# Nanobody mutants against Alishewanella TonB

The target was the energy transducer TonB from Alishewanella.

Target sequence: MEEARAGGEGCATIEYVVTPDYQLHDVVALDASNRFFAREAKAAILKWQWQQLPAGLLTEPVKLQTRFEFCLETVEGRCDPEQLNARTQCRGDDMLPAVGYRVLVRS

Starting nanobody, numbered sequentially rather than by an antibody scheme: EVQLVESGGGLVQAGGSLGLSCSASGLTLGDNINGWYRQAPGKQREFVARINRYGSTRYADTVKGRFTISRDNAKNTVYLQMNSLKPEDTAVYYCSSVPRNWRLYWGQGTLVTVSS

Modelled complex:
């Protein structure tokens, strides 16, 4: 089924475990507005620059939960973190905006 | 833009004390893992101390009992109190901050020189 083009916005909440040597385990989507955003959020976490992090920050494995709010900055301020954080479709206090810019490609 | 700015470095005699500060803009340090690292000439940057977002602290063995990391969330500032300083503590001290998206930020460093 073709993915909906309703502005390319959505959310996902991903749970994951990070070890002191920055290996990722148990990466799962707890919430998502659809499967596309679950995949995008997991991919983002896996692509973070974990191996550039310095030693000493973690002493034991930690379970973390990150909520992504995918938003298109079509109007200045639309994707402000305060406005995105107030959305309720995906749960989690640890929210990251994933702000994109969609260029109109056809007249 | 994100900025971390260290201050408080200088020259101090062995056995003395010095307090370092790291002020942030563009980050809320209370939400982050904040650290101090140091680099002596010709050596790799090494871990000194960190404070996590819950206030839990950790120290390198070489500084335990002499150094204290703390954070003032209202001032958006992290501190490193250094007591009983030794010449081997001479280094450029860098603060670091790691927010929830794990993007590492560094300050520019402040020089601490401990003379005998």
């Amino acid at each position: 089924m073709e993915e909906a083009r309703a502005g390319g916005e959505g959310c996902a909440t991903i749970e994951y475990v990070v070890t002191p040597d920055y290996q990722l385990h148990d990466v799962v989507a707890l919430d998502a507005s659809n499967r596309f955003f679950a995949r995008e959020a997991k991919a983002a976490i896996l692509k973070w620059q974990w191996q550039q992090l310095p030693a000493g920050l973690l002493t034991e494995p930690v379970k973390l939960q990150t909520r992504f709010e995918f938003c298109l900055e079509t109007v200045e301020g639309r994707c402000d973190p305060e406005q995105l954080n107030a959305r309720t479709q995906c749960r989690g206090d640890d929210m990251l905006p994933a702000v994109g810019y969609r260029v109109l490609v056809r007249s | 833009e994100v900025q971390l700015v260290e201050s408080g470095g200088g020259l101090v005699q062995a056995g003395g004390s010095l307090g370092l500060s790291c002020s942030a803009s563009g980050l809320t340090l209370g939400d982050n893992i904040n650290g101090w690292y140091r680099q002596a000439p010709g050596k790799q940057r090494e871990f000194v101390a960190r404070i996590n977002r819950y206030g839990s602290t950790r120290y390198a063995d070489t500084v335990k009992g002499r150094f204290t990391i703390s954070r003032d969330n209202a001032k958006n500032t992290v501190y490193l109190q250094m007591n009983s300083l030794k010449p081997e503590d001479t280094a450029v001290y860098y603060c670091s901050s790691v927010p929830r998206n794990w993007r590492l930020y560094w300050g520019q460093g402040t020089l601490v020189t401990v003379s005998s």

All structures and binding effects here were computed, so none should be taken as an experimental result.

## Serine in place of Arg58, phenylalanine in place of Leu104

The predicted outcome of these two changes was a large loss of binding. In the starting binder, Arg58 in CDR2 hydrogen-bonded to the backbone of target Gly56 and lay against Thr59, while Leu104 in CDR3 rested on target Pro54. The mutant had no reliable binding pose, and this pairing could not show which change was responsible.

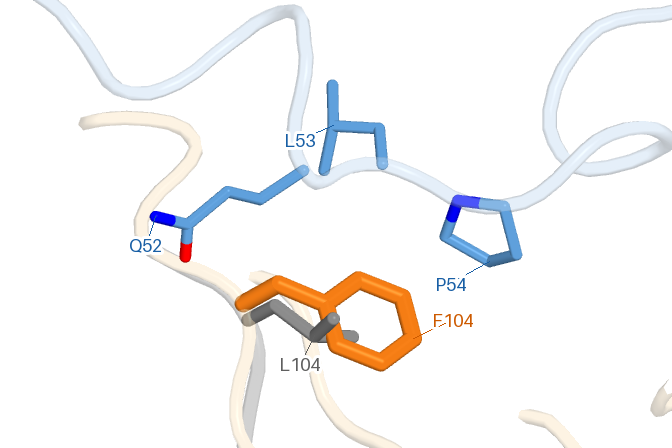
Phenylalanine in place of binder Leu104 near target Gln52, Leu53 and Pro54, with the old side chain gray, the new one orange and target residues blue. In every panel, a dashed line is a polar contact in that particular model; the description keeps to bonds found in a majority of the models.

## Lysine in place of Arg53

This mutant was expected to bind more tightly than the parent sequence. Arg53 in CDR2 had made no lasting contact with TonB, whereas lysine formed a salt bridge with target Asp94. Both side chains are positive, so the gain presumably came from how the charge was placed. The change was carried forward.

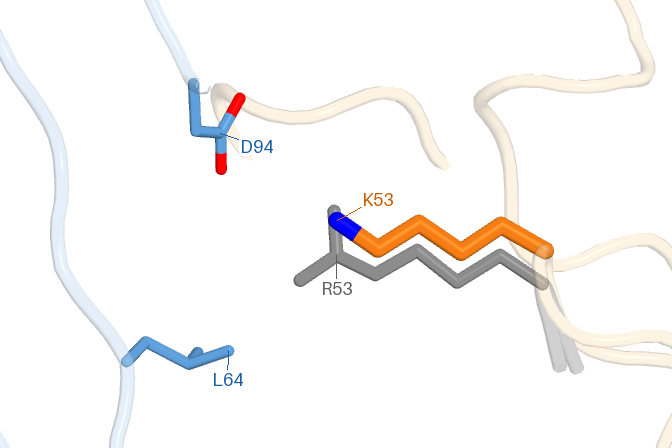
Lysine in place of binder Arg53, with target Leu64 and Asp94.

## Lysine in place of Arg50, proline in place of Leu104

Together, these changes were likely to be highly detrimental to binding. Arg50 in CDR2 had packed against target Leu57 and hydrogen-bonded to its backbone, and Leu104 had covered target Leu53 and Pro54. No dependable complex emerged. Lysine has fewer hydrogen-bond donors than arginine and proline restricts the backbone, so either could have contributed.

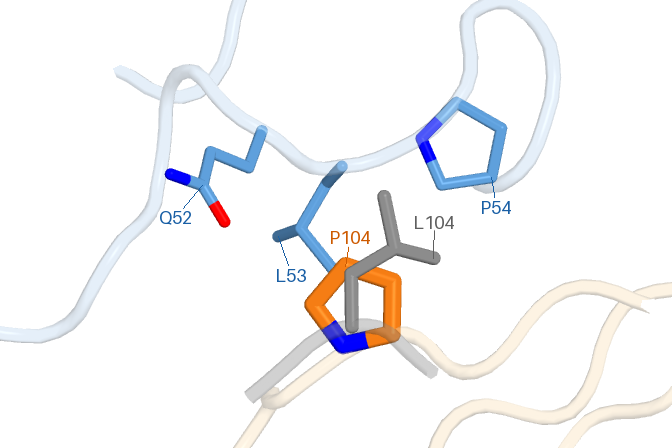
Proline in place of binder Leu104, beside target Gln52, Leu53 and Pro54.

## Glutamate in place of Arg103

This change left the nanobody about as good a binder in the predictions. Arg103 in CDR3 had only grazed target Gln49, and glutamate made no persistent contact. Tolerance of a charge reversal suggested that this side chain contributed little. The parent sequence was kept.

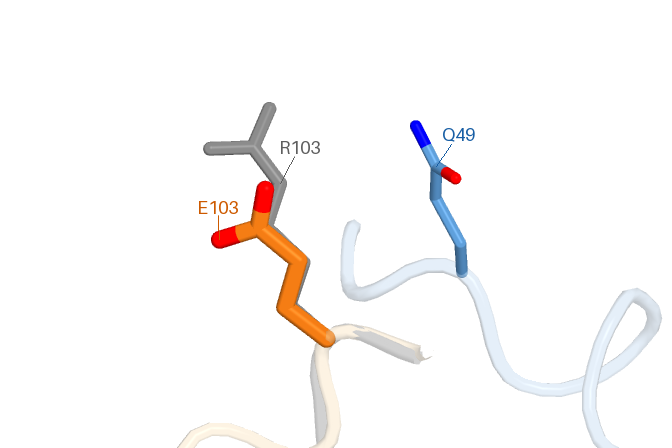
Glutamate in place of binder Arg103, with target Gln49.

## Serine in place of Asn101

For this mutant, predicted binding deteriorated sharply. Asn101 in CDR3 had sat against target Trp48, and with serine the complex could not be modelled with confidence. Serine is also polar but is shorter, so polarity alone was apparently not enough here.

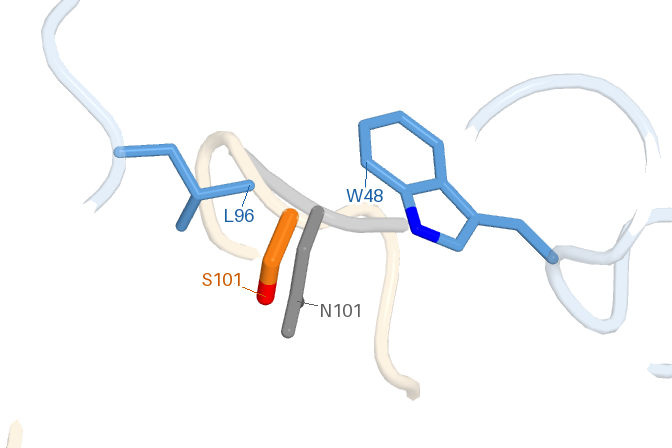
Serine in place of binder Asn101, near target Trp48 and Leu96.

## Tryptophan in place of Arg58, proline in place of Arg100

These changes greatly weakened modelled binding. Arg58 had contacted target Gly56 and Thr59, while Arg100 in CDR3 had made a salt bridge with target Asp94 and a hydrogen bond to the backbone of Met95. Neither replacement could offer arginine's charge, but the pose was too uncertain to separate lost contacts from added bulk or loop strain.

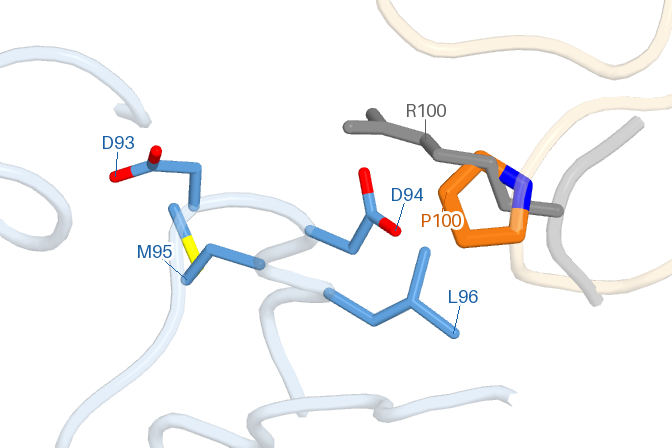
Proline in place of binder Arg100, with target Asp93, Asp94, Met95 and Leu96.

## Arginine in place of Leu104

The computed outcome was a severe loss of binding. Leucine had made nonpolar contact with target Leu53 and Pro54, and the mutant found no convincing pose. Burying a charge without a partner is costly, which probably made the longer arginine a poor match for that patch.

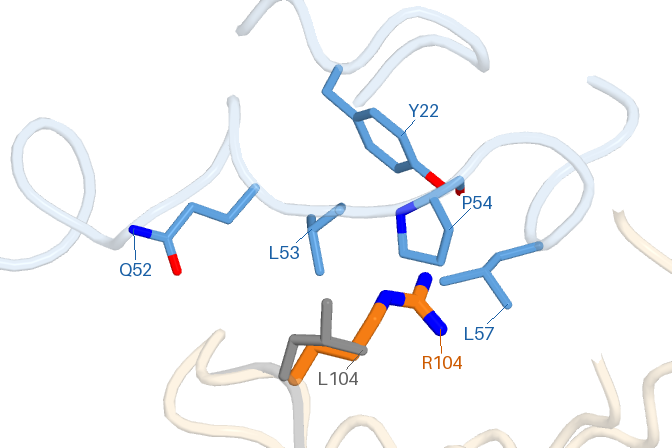
Arginine in place of binder Leu104, laid onto the earlier design's pose near target Leu53, Pro54 and Leu57.

## Tryptophan in place of Asn101, lysine in place of Leu104

This mutant was predicted to bind far less tightly than the parent sequence. It put a large ring where Asn101 had met target Trp48, and a charge where Leu104 had met target Leu53 and Pro54. Crowding and charge burial were both plausible causes, though no trustworthy structure was available to distinguish them.

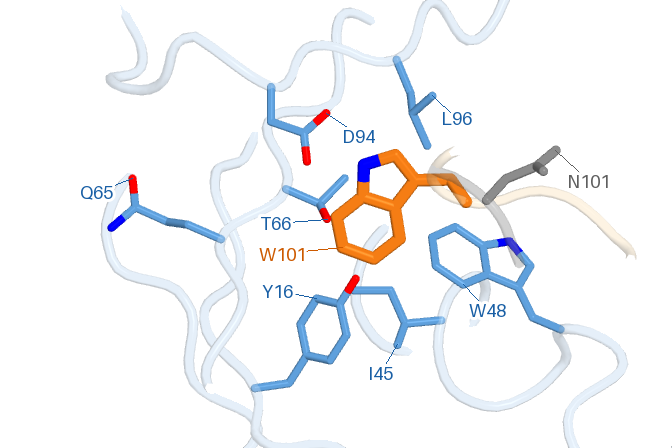
Tryptophan in place of binder Asn101, laid onto the earlier design's pose near target Tyr16, Trp48 and Leu96.

## Isoleucine in place of Arg100

Relative to the parent sequence, this change was likely beneficial for binding. Isoleucine gave up arginine's salt bridge to target Asp94 and hydrogen bond to the Met95 backbone, and packed against Asp94, Met95 and Leu96 instead. Nearby, binder Asn101 picked up contact with target Leu96, and binder Trp102 gained a hydrogen bond to target Tyr16.

A compact hydrophobic side chain seemed to seat CDR3 better, perhaps at little cost because binder Lys53 already paired with Asp94. This mutant became the parent sequence.

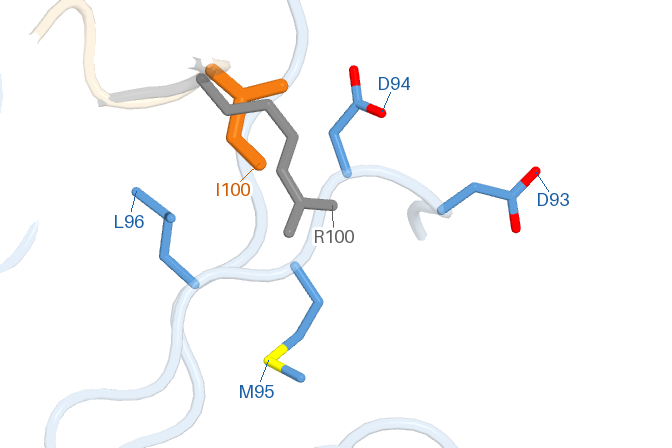
Isoleucine in place of binder Arg100, with target Asp93, Asp94, Met95 and Leu96.

## Proline in place of Arg58

This change left a much weaker binder in the model, with no well-defined pose. Arginine's contacts with target Gly56 and Thr59 may not have been the main issue. Proline lacks a backbone NH and fits poorly in strands, so it could have distorted the binder at the end of CDR2.

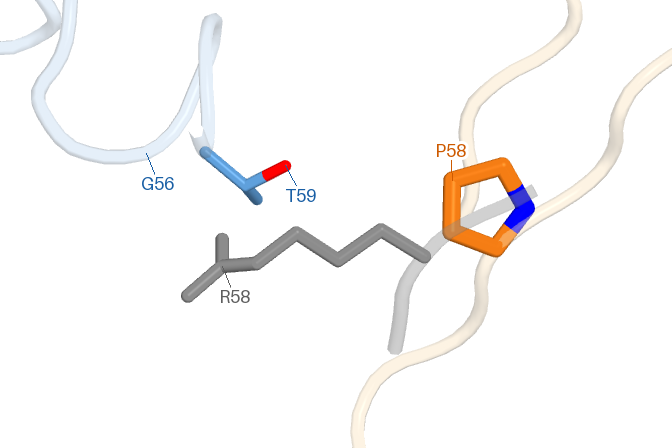
Proline in place of binder Arg58, beside target Gly56 and Thr59.

## Arginine in place of Lys53, alanine in place of Arg58

With this pair, binding probably improved. The restored Arg53 kept the salt bridge to target Asp94, which it had not held in the starting design. Ala58 gave up the hydrogen bond to target Gly56 and only brushed Thr59. Meanwhile, binder Arg50 gained a hydrogen bond to Thr59, and binder Val98 lost contact with target Leu53.

Shortening residue 58 may have made room for Arg50, but neither change was tested alone in this background, so neither could take the credit. The contacts of Arg58 were evidently dispensable, and both changes were carried forward.

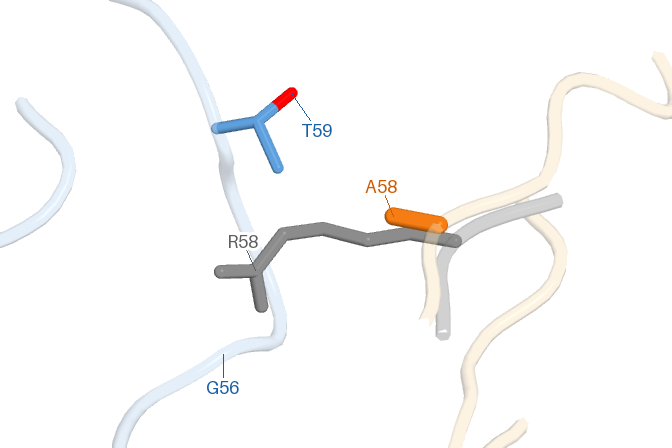
Alanine in place of binder Arg58, beside target Gly56 and Thr59.

## Leucine in place of Ile33, glycine in place of Leu104

These changes markedly weakened predicted binding. Ile33 in CDR1 had touched target Leu57, and Leu104 had touched target Pro54. The mutant could not be placed reliably on TonB. Losing a whole side chain at 104 was the more drastic change, but moving the branch point at 33 could also have mattered.

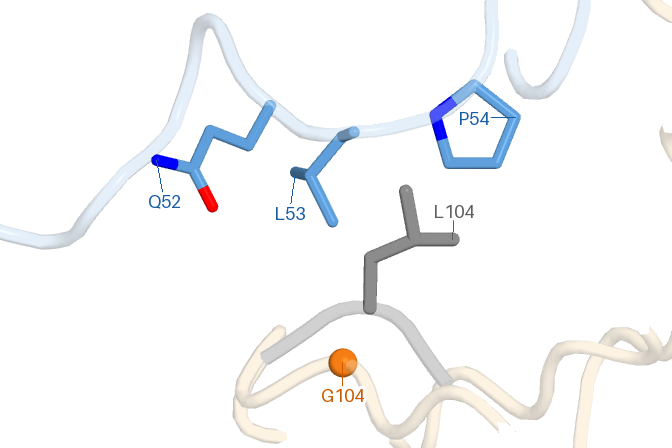
Glycine in place of binder Leu104, near target Gln52, Leu53 and Pro54.

## Phenylalanine in place of Asn101

The outcome was a large predicted drop in binding. Asparagine had nestled against target Trp48 and Leu96, and despite those hydrophobic neighbors, phenylalanine gave no credible complex. Since the smaller serine had also fared badly, the position seemed to need asparagine's particular size and shape, or its amide to support the loop.

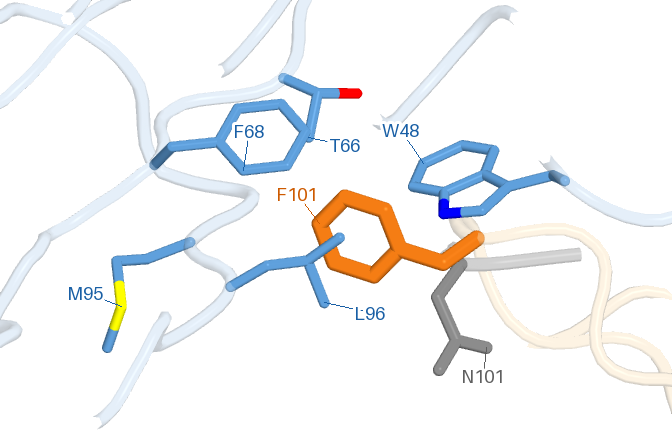
Phenylalanine in place of binder Asn101, laid onto the earlier design's pose near target Trp48, Met95 and Leu96.

## Leucine in place of Trp102

This mutant was expected to bind much less tightly than the parent sequence. Trp102 in CDR3 had packed among target Trp48, Trp50, Leu53, Leu58 and Leu64 while hydrogen-bonding to Tyr16. With leucine, the pose became uncertain. Although hydrophobic, leucine was probably too small to fill this pocket, and its side chain could not make the hydrogen bond.

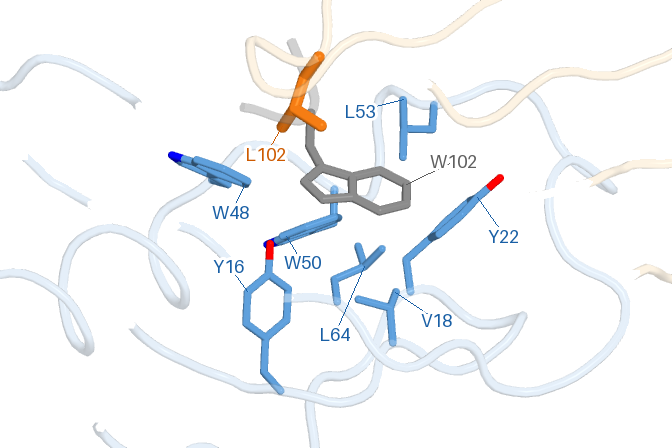
Leucine in place of binder Trp102, among target Tyr16, Trp48, Trp50, Leu53 and Leu64.

## Lysine in place of Ile100

This change was likely detrimental to binding. Lysine still lay against target Asp94 and added a salt bridge to it, and binder Val98 gained contact with target Leu57, but isoleucine's packing on target Leu96 disappeared. As in the comparison with arginine, nonpolar packing here appeared to be worth more than a charge pair. Isoleucine stayed.

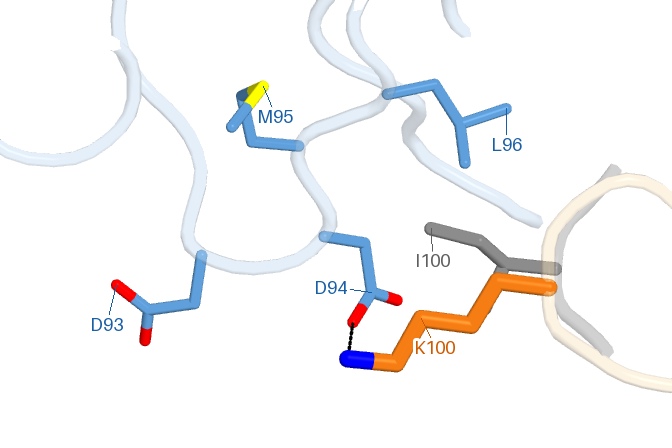
Lysine in place of binder Ile100, with target Asp93, Asp94, Met95 and Leu96.

## Histidine in place of both Arg50 and Leu104

The two histidines left a far weaker predicted binder that lacked a settled pose. Arg50 had lain along target Leu57 and hydrogen-bonded to its backbone and to Thr59, a reach that histidine was unlikely to match. The other histidine put a polar ring where Leu104 had met target Pro54. Their separate effects were unresolved.

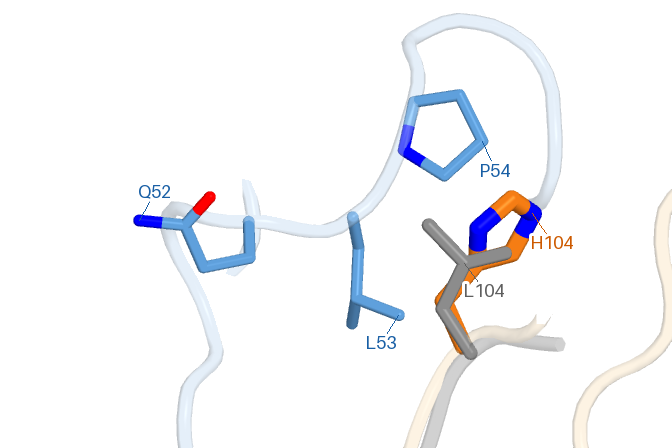
Histidine in place of binder Leu104, near target Gln52, Leu53 and Pro54.

## Tyrosine in place of Leu104

For this mutant, computed binding deteriorated greatly. Tyrosine kept leucine's contact with target Pro54 and also reached Gln52 and Leu53, while binder Val98 regained contact with target Leu53. The contacts did not explain the loss, and touching more of the target was no guarantee of a better fit.

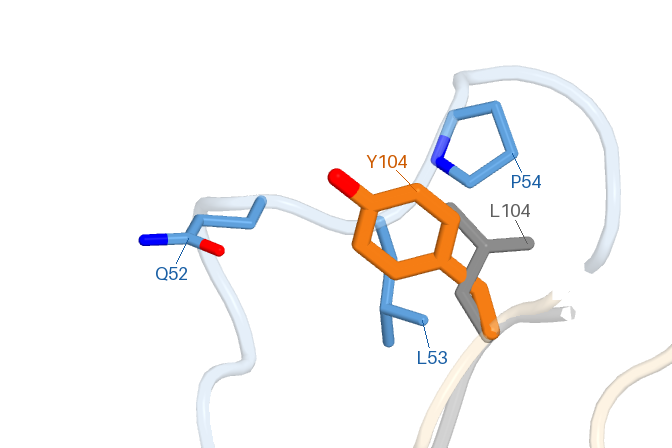
Tyrosine in place of binder Leu104, with target Gln52, Leu53 and Pro54.

## Phenylalanine in place of Leu104

On its own, this change strongly weakened predicted binding. The ring extended from target Pro54 to Leu53 and Leu57, and binder Val98 also met Leu57. However, binder Tyr37 lost its packing on Leu57, and binder Trp102 lost its hydrogen bond to target Tyr16. The extra bulk may have unsettled its neighbors, and this change could have been enough to account for the first mutant's result.

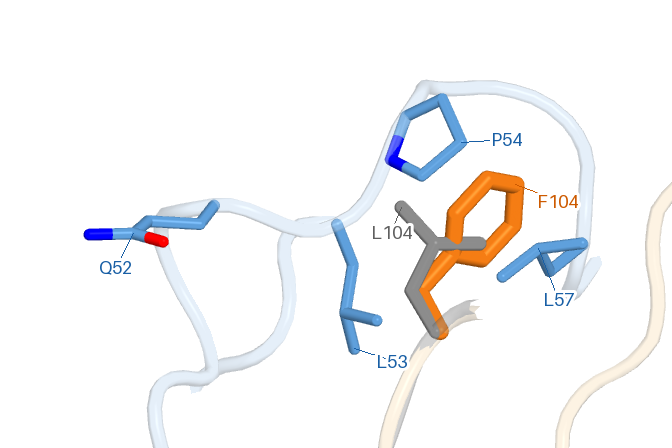
Phenylalanine in place of binder Leu104, with target Gln52, Leu53, Pro54 and Leu57.

## Tyrosine in place of Arg50

The modelled outcome was a steep loss of binding, with no reliable pose. Arginine had combined a flexible stem against target Leu57 with hydrogen bonds to the Leu57 backbone and Thr59. A rigid ring with a single hydroxyl probably could not do both jobs. The parent sequence was retained.

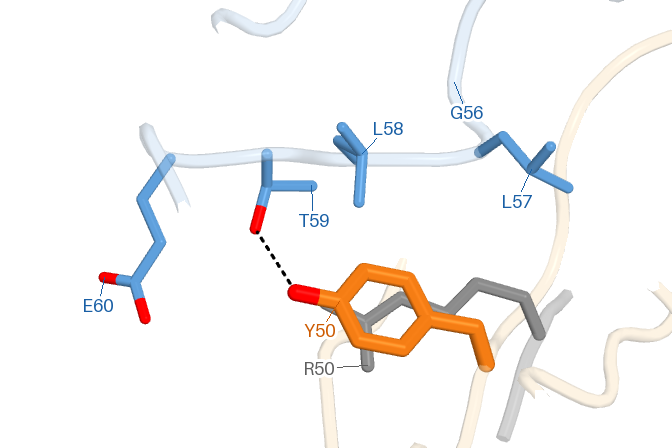
Tyrosine in place of binder Arg50, beside target Gly56, Leu57, Leu58 and Thr59.

## The best design and what TonB wanted

The best design came from the mutant with arginine in place of Lys53 and alanine in place of Arg58. It differed from the start only by Ala58 and Ile100, had a confidently modelled interface, and was predicted to bind far better.

Final sequence: EVQLVESGGGLVQAGGSLGLSCSASGLTLGDNINGWYRQAPGKQREFVARINRYGSTAYADTVKGRFTISRDNAKNTVYLQMNSLKPEDTAVYYCSSVPINWRLYWGQGTLVTVSS

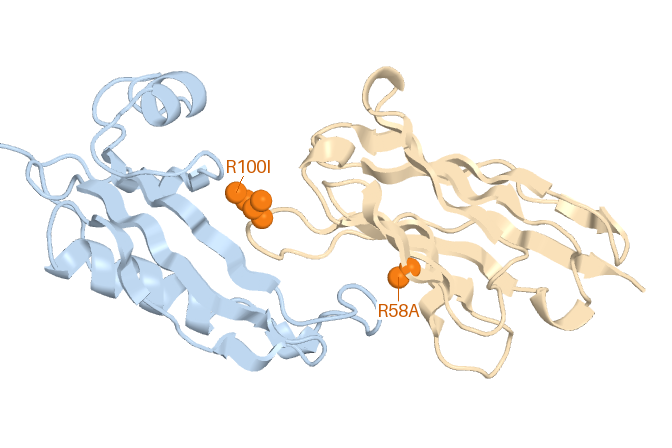
The whole final complex, with the target pale blue, the binder pale orange and side chains that differ from the start as orange spheres.

The predictions favored a binder anchored by CDR3. That meant tryptophan at 102 in the target's hydrophobic pocket by Tyr16, asparagine at 101 against target Trp48 and Leu96, and leucine at 104 on target Pro54. At 100, isoleucine on target Leu96 was preferred to arginine or lysine, while a positive side chain at binder position 53 paired with target Asp94.

Along the target loop from Pro54 to Thr59, the models favored keeping binder Arg50 for both packing and hydrogen bonding. Binder Ile33 and the framework residues Tyr37, Phe47 and Trp106 also held this loop, though none was tested alone. Alanine sufficed at 58, and 103 tolerated a charge reversal.

The predictions argued against proline at 58, shrinking Trp102, resizing Asn101, an aromatic ring at 50, and aromatic or positively charged side chains at 104. Overall, they favored a close match in shape over extra bulk or an additional salt bridge.